# Substitutions in a nanobody directed at a Pseudoalteromonas phosphate-binding protein

The target was the phosphate ABC transporter substrate-binding protein from Pseudoalteromonas.

Target sequence: MKAIIFTGLIGLSSSCWAVDVVVHPSNTAALDKNQIEQIFLGKLKTFNGAGKAVPVSQSDTSAASEEFYSKVIGRSASQLKAYWSKLLFTGKGQPPKKLANDQEVLDMVKGDASIIGYVTSGSADDSVRVIASF

Starting nanobody, numbered sequentially along the chain: QVQLVESGGGLVQPRGSLRLSCAASGFTSSLRYVSWYRQAPGKEREMVSTIYIDWGIINYSDSVKGRFTISRDNAKNTVYLHMNSLKPEDTAVYYCNADSFRDNPWGQGTQVTVSS

In silico complex, binder last:
């Protein structure tokens, strides 16, 4: 008599976010995807009229930047460079600083309430506030 | 905070060449761009060239385009302005300016004089 042990496959199909948008924990702003996009394109310079919003990006080779460009901005790295080249020619804005990785973004955000950045989903800790996920 | 020090100014003959240096120190990881400006006697300070470090974007004013080249040595945190085909009209004090998250420091300036 062979005992058949059924190992039930518990398929936890969870919605996996690719990128989290982070701000300083004191920042209580609520932003939607369009407002986040506008901040990173230099079109919106405040957290809904509450304080200066200064975006920081990451290296184009980081996984977080690839996801953020695709899911939030809807543009490639080269399209973003073209966008910023046009704005800089007309004096209409300043491109975000590109930090090297998730940890540099977290360090910058926790030290300055004006900063908004993005990191790989799951990288944030209690030192920052996740304001949106994509 | 970021500090800037210019060097390389001097007296040069027309059609000569000169290389200016802008050495950055301090919290240089916060730098977004470095610009060269110049101010001739009796004139307003004007932009000459800007390099946007992370994005690989370079701008020149029309008056220097084709004659001046801006470049950066990342290892030395130094931005250069290579000035070729110099004219008496290029005579000015040349300043570097940087942008960071907290400030926009200026250097002290370096005099460039193109003899007539």
């Amino acid at each position: 008599m062979k005992a058949i042990i059924f190992t039930g496959l518990i398929g936890l199909s969870s919605s996996c976010w690719a990128v989290d948008v982070v701000v300083h924990p004191s920042n209580t702003a609520a932003l939607d995807k369009n407002q986040i996009e506008q901040i990173f394109l230099g079109k919106l310079k405040t957290f809904n009229g509450a304080g200066k919003a200064v975006p920081v990006s990451q290296s184009d080779t980081s996984a977080a930047s690839e996801e953020f460009y695709s899911k939030v901005i809807g543009r490639s790295a080269s399209q973003l460079k073209a966008y910023w080249s046009k704005l800089l020619f007309t004096g209409k804005g300043q491109p975000p600083k590109k930090l090297a990785n998730d940890q540099e973004v977290l360090d910058m955000v926790k030290g300055d309430a004006s900063i908004i950045g993005y990191v790989t989903s799951g990288s944030a800790d209690d030192s920052v506030r996740v304001i949106a996920s994509f | 905070q970021v500090q800037l020090v210019e060097s390389g100014g001097g007296l040069v003959q027309p059609r000569g060449s000169l290389r200016l240096s802008c050495a950055a120190s301090g919290f240089t990881s916060s730098l977004r761009y470095v610009s060269w400006y110049r101010q001739a006697p009796g004139k307003e300070r004007e932009m000459v060239s800007t390099i946007y470090i992370d994005w690989g974007i370079i701008n020149y004013s029309d008056s220097v385009k084709g004659r001046f080249t801006i470049s950066r040595d990342n290892a030395k945190n130094t931005v250069y302005l290579h000035m070729n085909s110099l004219k008496p009209e290029d005579t000015a004090v040349y300043y570097c300016n940087a942008d960071s998250f907290r400030d926009n420091p200026w250097g002290q300036g370096t005099q460039v004089t193109v003899s007539s």

All structures and binding effects reported here were predicted computationally rather than measured.

## D99K

The starting design served as the initial baseline. Its D99, in CDR3, had no stable contact with the target. Substituting lysine was predicted to leave the binder's hold as it was. K99 also found no partner, which probably explained why the charge reversal mattered so little, although binder Y52 gained packing against target Q94. The baseline was retained.

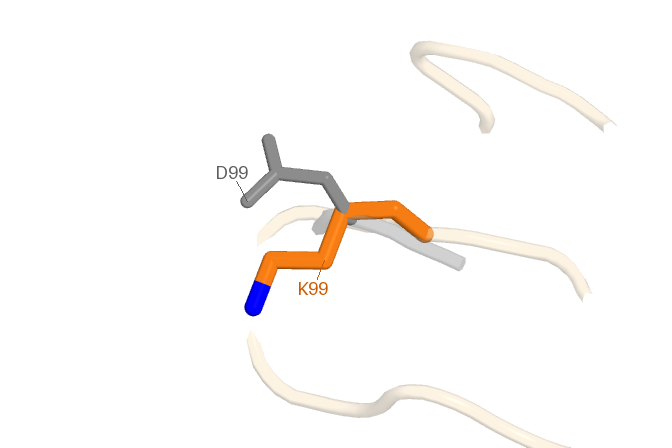
D99K, with no target residue near enough to draw; close-ups show the old side chain in gray, the new in orange and target residues in blue. Throughout, dashed lines are the polar contacts of just the one model drawn; a bond that most other predictions lack is treated as absent in the text.

## I53L

In CDR2, binder I53 made no lasting contact with the target. With leucine there, the binder was expected to bind about as well as before. L53 likewise stayed out of the interface, so exchanging these hydrophobic isomers apparently changed little, and isoleucine was kept.

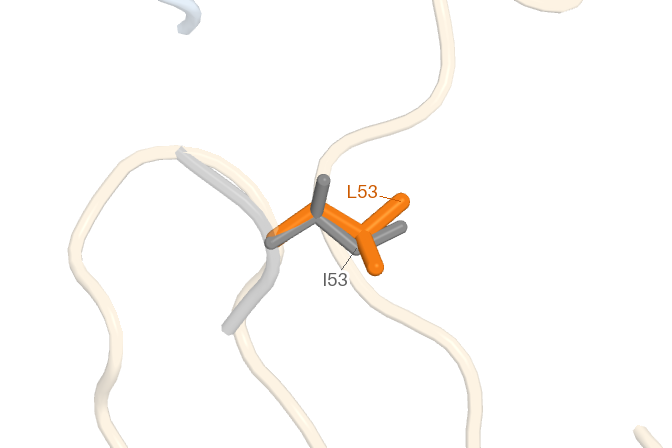
I53L, with no target residue close enough to appear.

## D54K

Binder D54, in CDR2, packed against target K97 and K98, forming a salt bridge with the former and a hydrogen bond to the backbone of the latter. For the D54K mutant, predicted binding was far weaker than the baseline's. No reliable pose emerged, and the mutant was discarded. Lysine probably both removed the salt bridge and brought positive charge against two target lysines.

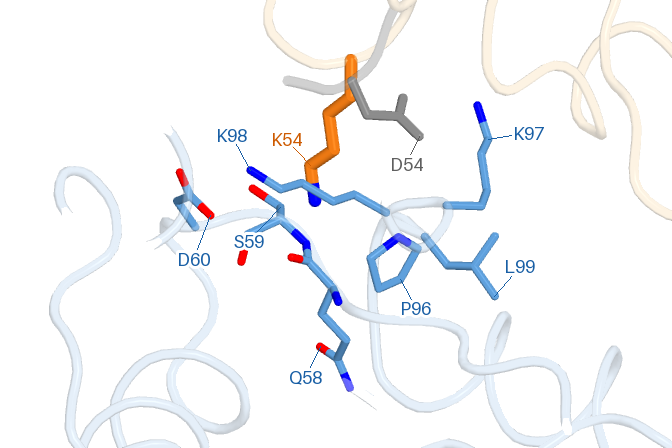
D54K laid onto the earlier pose, with target residues including D60, P96, K97 and K98.

## G56S

Binder G56, in CDR2, hydrogen-bonded through its backbone to K81 on a target helix. Serine left the computed affinity essentially unchanged. S56 preserved the bond, suggesting that the position could accommodate a small side chain without profiting from it. Glycine remained in the baseline.

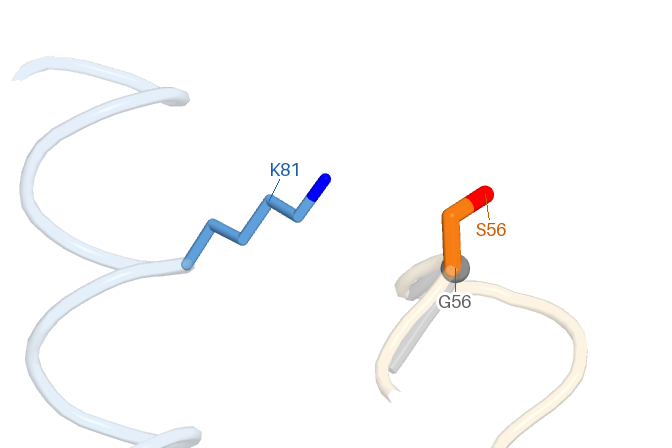
G56S beside target K81.

## L31F/Y52I/I57T

Binder L31, in CDR1, made a backbone hydrogen bond to target K97. In CDR2, Y52 rested on target L88, while I57 packed against the helical target residues K81, W84, S85 and L88. With all three substitutions in place, the binder was predicted to fall far short of the baseline. It could not be placed with confidence and was dropped. Threonine, smaller and more polar than isoleucine, may have covered the helix poorly, but no substitution was tested separately.

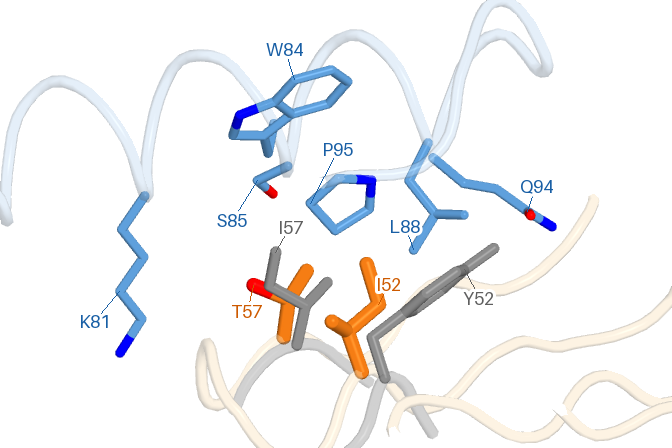
I57T and Y52I, with target K81, W84, S85, L88, Q94 and P95.

## Y52F/G56R/N59L

Within CDR2, Y52 contacted target L88, G56 bonded to target K81, and N59 grazed target L88 and F89. The triple substitution greatly loosened the predicted hold, leaving no dependable pose, and was rejected. Arginine at 56 could have crowded and repelled K81 where serine had fitted, though the other substitutions might also have contributed.

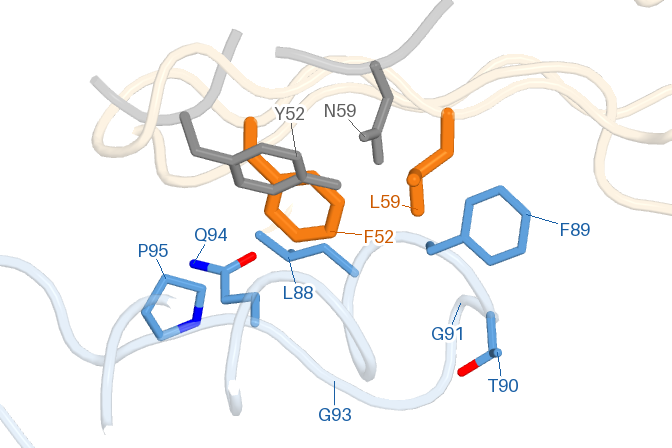
Y52F and N59L, with target residues including L88, F89, Q94 and P95.

## S29D/Y33I/D54A

In CDR1, the S29 backbone bonded to target K97 and Y33 packed against target Q94; D54 supplied the salt bridge to K97. This mutant was expected to bind far worse than the baseline. Its binding geometry was uncertain, and it was set aside. Loss of the acid at 54 was a plausible cause, consistent with D54K, but could not be separated from the CDR1 changes.

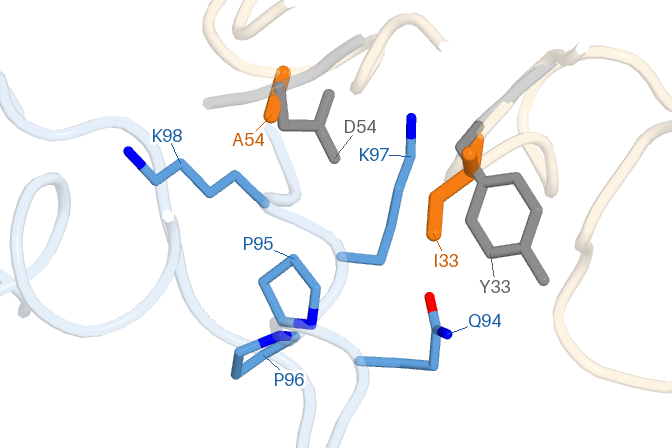
D54A and Y33I laid onto the earlier pose, with target Q94 through K98.

## L31S

Binder L31 engaged target K97 through its main chain. For the serine mutant, modelled binding was on par with the baseline's. The hydrogen bond survived, which suggested that it did not depend on the leucine side chain. The substitution was not adopted.

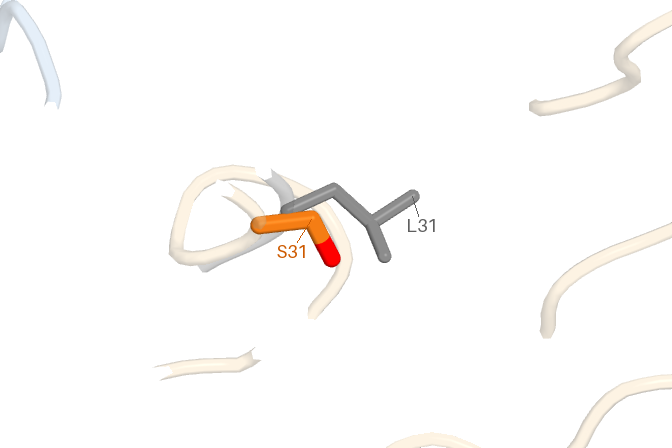
L31S, with no target residue within drawing range.

## S30E/D54Q/F101Q

Binder S30, in CDR1, brushed target K97, and D54 engaged target K97 and K98. F101, in CDR3, packed against target V54, V56, K97, M108 and I115. Together the substitutions sharply weakened predicted affinity. No convincing complex was obtained, and the baseline stood. The glutamines removed an acid beside the lysines and put a polar group on a largely hydrophobic patch; either could have been costly.

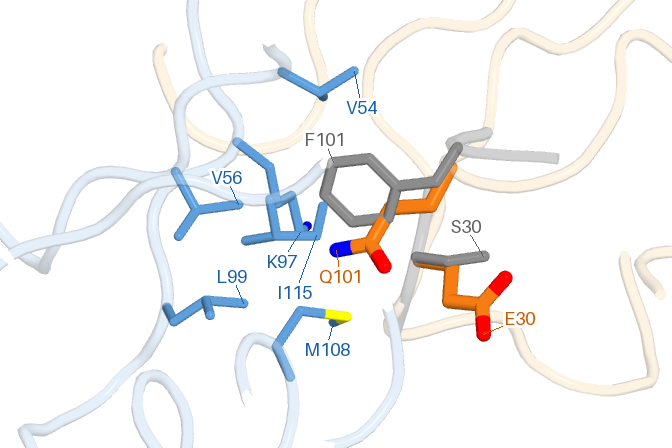
F101Q and S30E laid onto the earlier pose, with target V54, V56, K97, L99, M108 and I115.

## F101I

Here the F101 ring, which covered the target patch around V54, V56, M108 and I115 and lay against K97, was the only side chain replaced. With isoleucine in place, the binder was predicted to outperform the baseline, and F101I was carried forward.

I101 packed against only K97 and M108, but binder N59 gained a hydrogen bond to the target L88 backbone, and binder D99 gained one to target Q94. The smaller hydrophobic side chain may have let the rest of the binder settle more favorably.

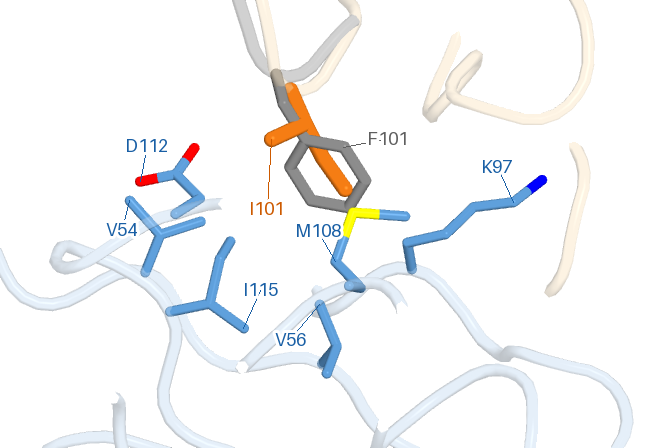
F101I, with target V54, V56, K97, M108, D112 and I115.

## S30T/Y33N/Y52E

In the new baseline, S30 lay at the fringe of target K97, Y33 packed on target Q94, and Y52 on target L88 and P95. These substitutions tightened the predicted hold, and the mutant became the baseline.

T30 lightly contacted K97 and M108, N33 skimmed L88 and Q94, and E52 retained the packing on L88 and P95. Binder N59 and D99 gained packing on target F89 and Q94, respectively, while hydrogen bonds from binder S29, R32 and N59 disappeared. Neither tyrosine ring was evidently required. Added negative charge may have suited this lysine-rich surface, but the contacts did not single out a cause.

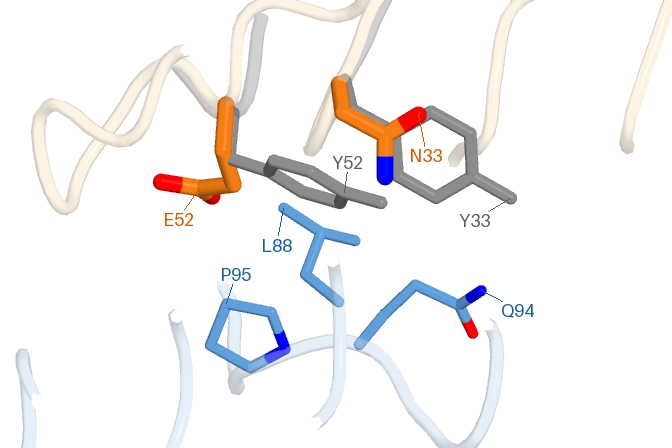
Y52E and Y33N, with target L88, Q94 and P95.

## S29T

Binder S29 now made only glancing contact with target K97. With threonine, the binder was computed to bind about as well as before. T29 was equally peripheral, presumably leaving its extra methyl group little to pack against, and serine was retained.

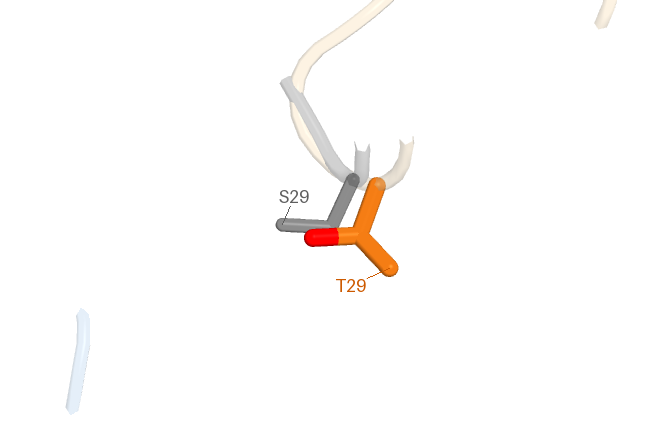
S29T, with no target residue near enough to show.

## R32S/D54N

Binder R32, in CDR1, packed against target K97, while D54 maintained its salt bridge and its bond to the target K98 backbone. For this mutant, binding was expected to be weaker than the baseline's, and it was not kept.

S32 lost contact, and the binder L31 bond to K97 disappeared. N54 still packed against both lysines and hydrogen-bonded to K98, but could not form a salt bridge. New contacts from binder M47, G56 and N59 to target F89, K81 and S85, respectively, apparently did not compensate. The lost charge at 54, the lost packing at 32, or both could have been responsible.

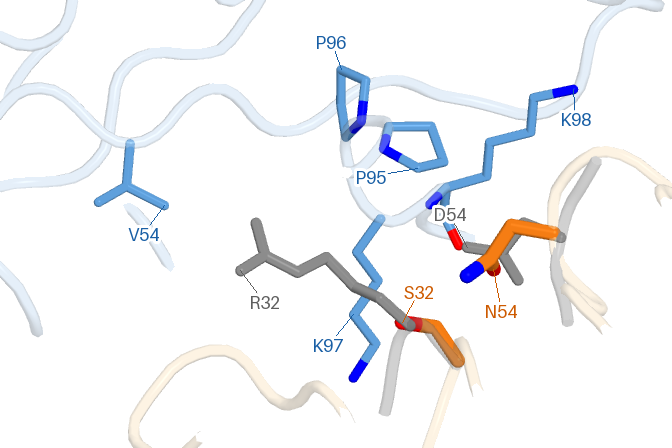
D54N and R32S, with target V54 and P95 through K98.

## W55T/R102K

Binder W55, in CDR2, packed against target L80, K81, W84, P95 and K98 and hydrogen-bonded to the P96 backbone. R102, in CDR3, formed a salt bridge with target D112. The two substitutions greatly reduced predicted affinity and were rejected.

The binder adopted a different pose, in which T55 had no stable contact. K102 kept the salt bridge and added a backbone hydrogen bond to target K52. Loss of the tryptophan was therefore the likelier cause, since threonine could not span the target's helix and loop as the indole had.

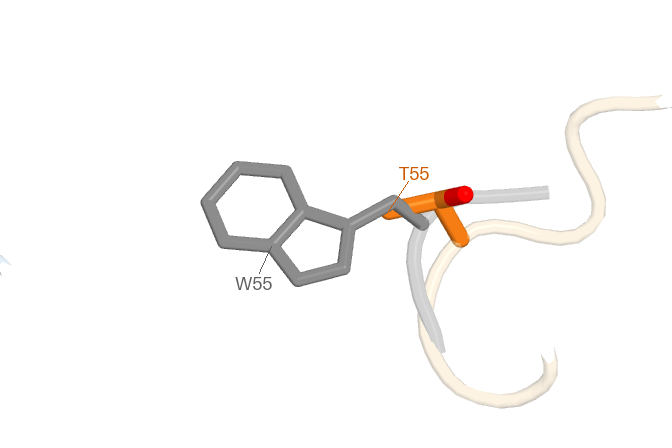
W55T, with the old binder laid onto the new pose and no target residue close enough to draw.

## R32Y/I101S

Binder R32 and I101 both packed against target K97, with I101 also reaching M108. With tyrosine and serine in their places, the binder was predicted to underperform the baseline by a wide margin, and neither was adopted.

Y32 preserved the K97 packing, whereas S101 lost M108 and scarcely reached K97. This pointed to lost hydrophobic contact at 101, although the substitution was not isolated. The M47, G56 and N59 contacts seen with R32S/D54N recurred, again without rescuing the mutant.

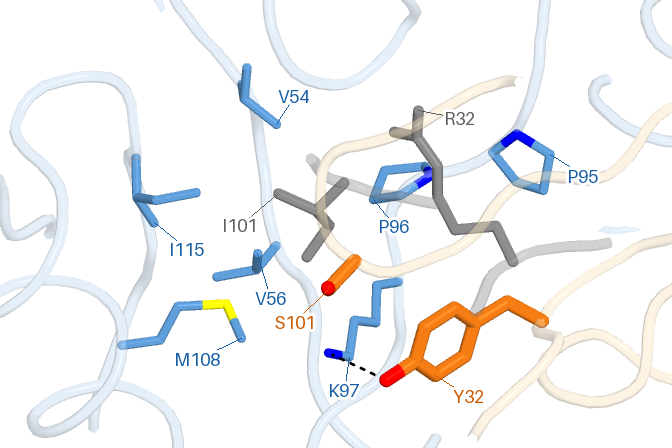
R32Y and I101S, with target residues including V54, V56, K97, M108 and I115.

## R32Q/N33S/D99K

Binder R32 lay against target K97, N33 marginally contacted target L88 and Q94, and D99 packed on Q94. The combination strengthened the predicted hold and became the baseline.

Q32 packed against Q94 and K97 and hydrogen-bonded to the target P95 backbone. S33 and binder E52 both bonded to Q94, against which K99 still packed. Binder M47 and G56 also gained contacts with target F89 and K81. The polar network around Q94 offered a plausible explanation. D99K alone had been neutral, but in a different background, so its share remained unknown.

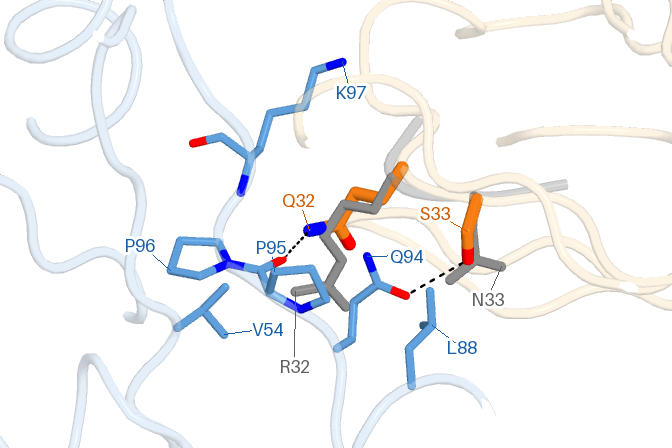
R32Q and N33S, with target V54, L88 and Q94 through K97.

## F27Y

Binder F27, in CDR1, had no persistent target contact. With tyrosine, the binder was expected to bind much as before. Y27 also stayed clear of the target, so its hydroxyl probably had no partner there, and phenylalanine was kept.

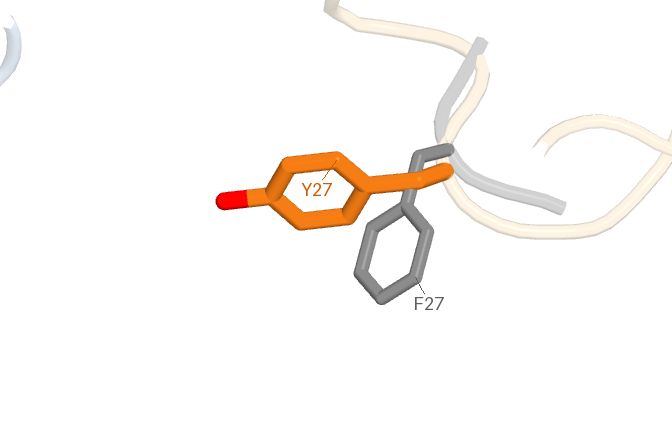
F27Y, with no target residue sufficiently close to be shown.

## S29D/K99Y

Binder S29 sat at the edge of target K97, and K99 packed against target Q94. For this mutant, predicted binding was stronger than the baseline's, and both substitutions were retained.

D29 made no stable contact, while Y99 packed on Q94. Binder N59 gained a hydrogen bond to target S85, and I101 reached target I115. Conversely, binder L31 lost its bond to K97, and Q32 lost its Q94 and P95 contacts. The aromatic ring may have suited Q94, or the reduced positive charge may have suited the lysine-rich target; the two effects were not separated.

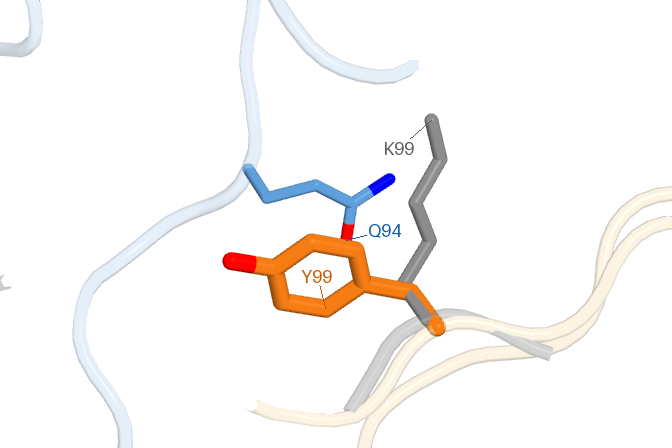
K99Y beside target Q94.

## The resulting design and the target's preferences

The best design carried S29D/S30T/R32Q/Y33S/Y52E/D99Y/F101I relative to the start. It was predicted to bind far better than the starting nanobody, with a confidently modelled interface.

Final sequence: QVQLVESGGGLVQPRGSLRLSCAASGFTDTLQSVSWYRQAPGKEREMVSTIEIDWGIINYSDSVKGRFTISRDNAKNTVYLHMNSLKPEDTAVYYCNAYSIRDNPWGQGTQVTVSS

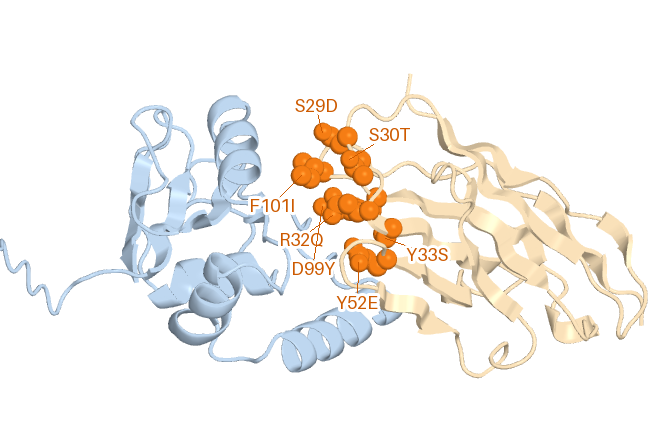
The whole final complex, with the target in pale blue, the binder in pale orange and side chains differing from the start as orange spheres.

The predictions favored a CDR2 core comprising a large aromatic residue, W55, between target W84 and the P95–K98 loop, a small residue at 56, and hydrophobic I57 against the target helix. They also favored aspartate at binder position 54. Every mutant lacking it fared worse, although in the final model it retained only its packing and hydrogen bond with target K98, without the K97 salt bridge.

In CDR3, isoleucine was preferred to phenylalanine at 101, finally contacting target V54, K97, M108 and I115, while basic R102 paired with target D112. Around target L88 and Q94–K97, the favored combination was polar Q32, S33 and E52 with aromatic Y99, though none was established individually. Binder N59 bonded to target S85 and, with framework M47 and S61, packed against target F89.

Single substitutions at binder positions 27, 29, 31 and 53 offered no predicted gain. The predictions argued most directly against positive charge at 54 and, on evidence from combined substitutions, against a small residue at 55, a bulky cation at 56, and polar replacements at 57 or 101.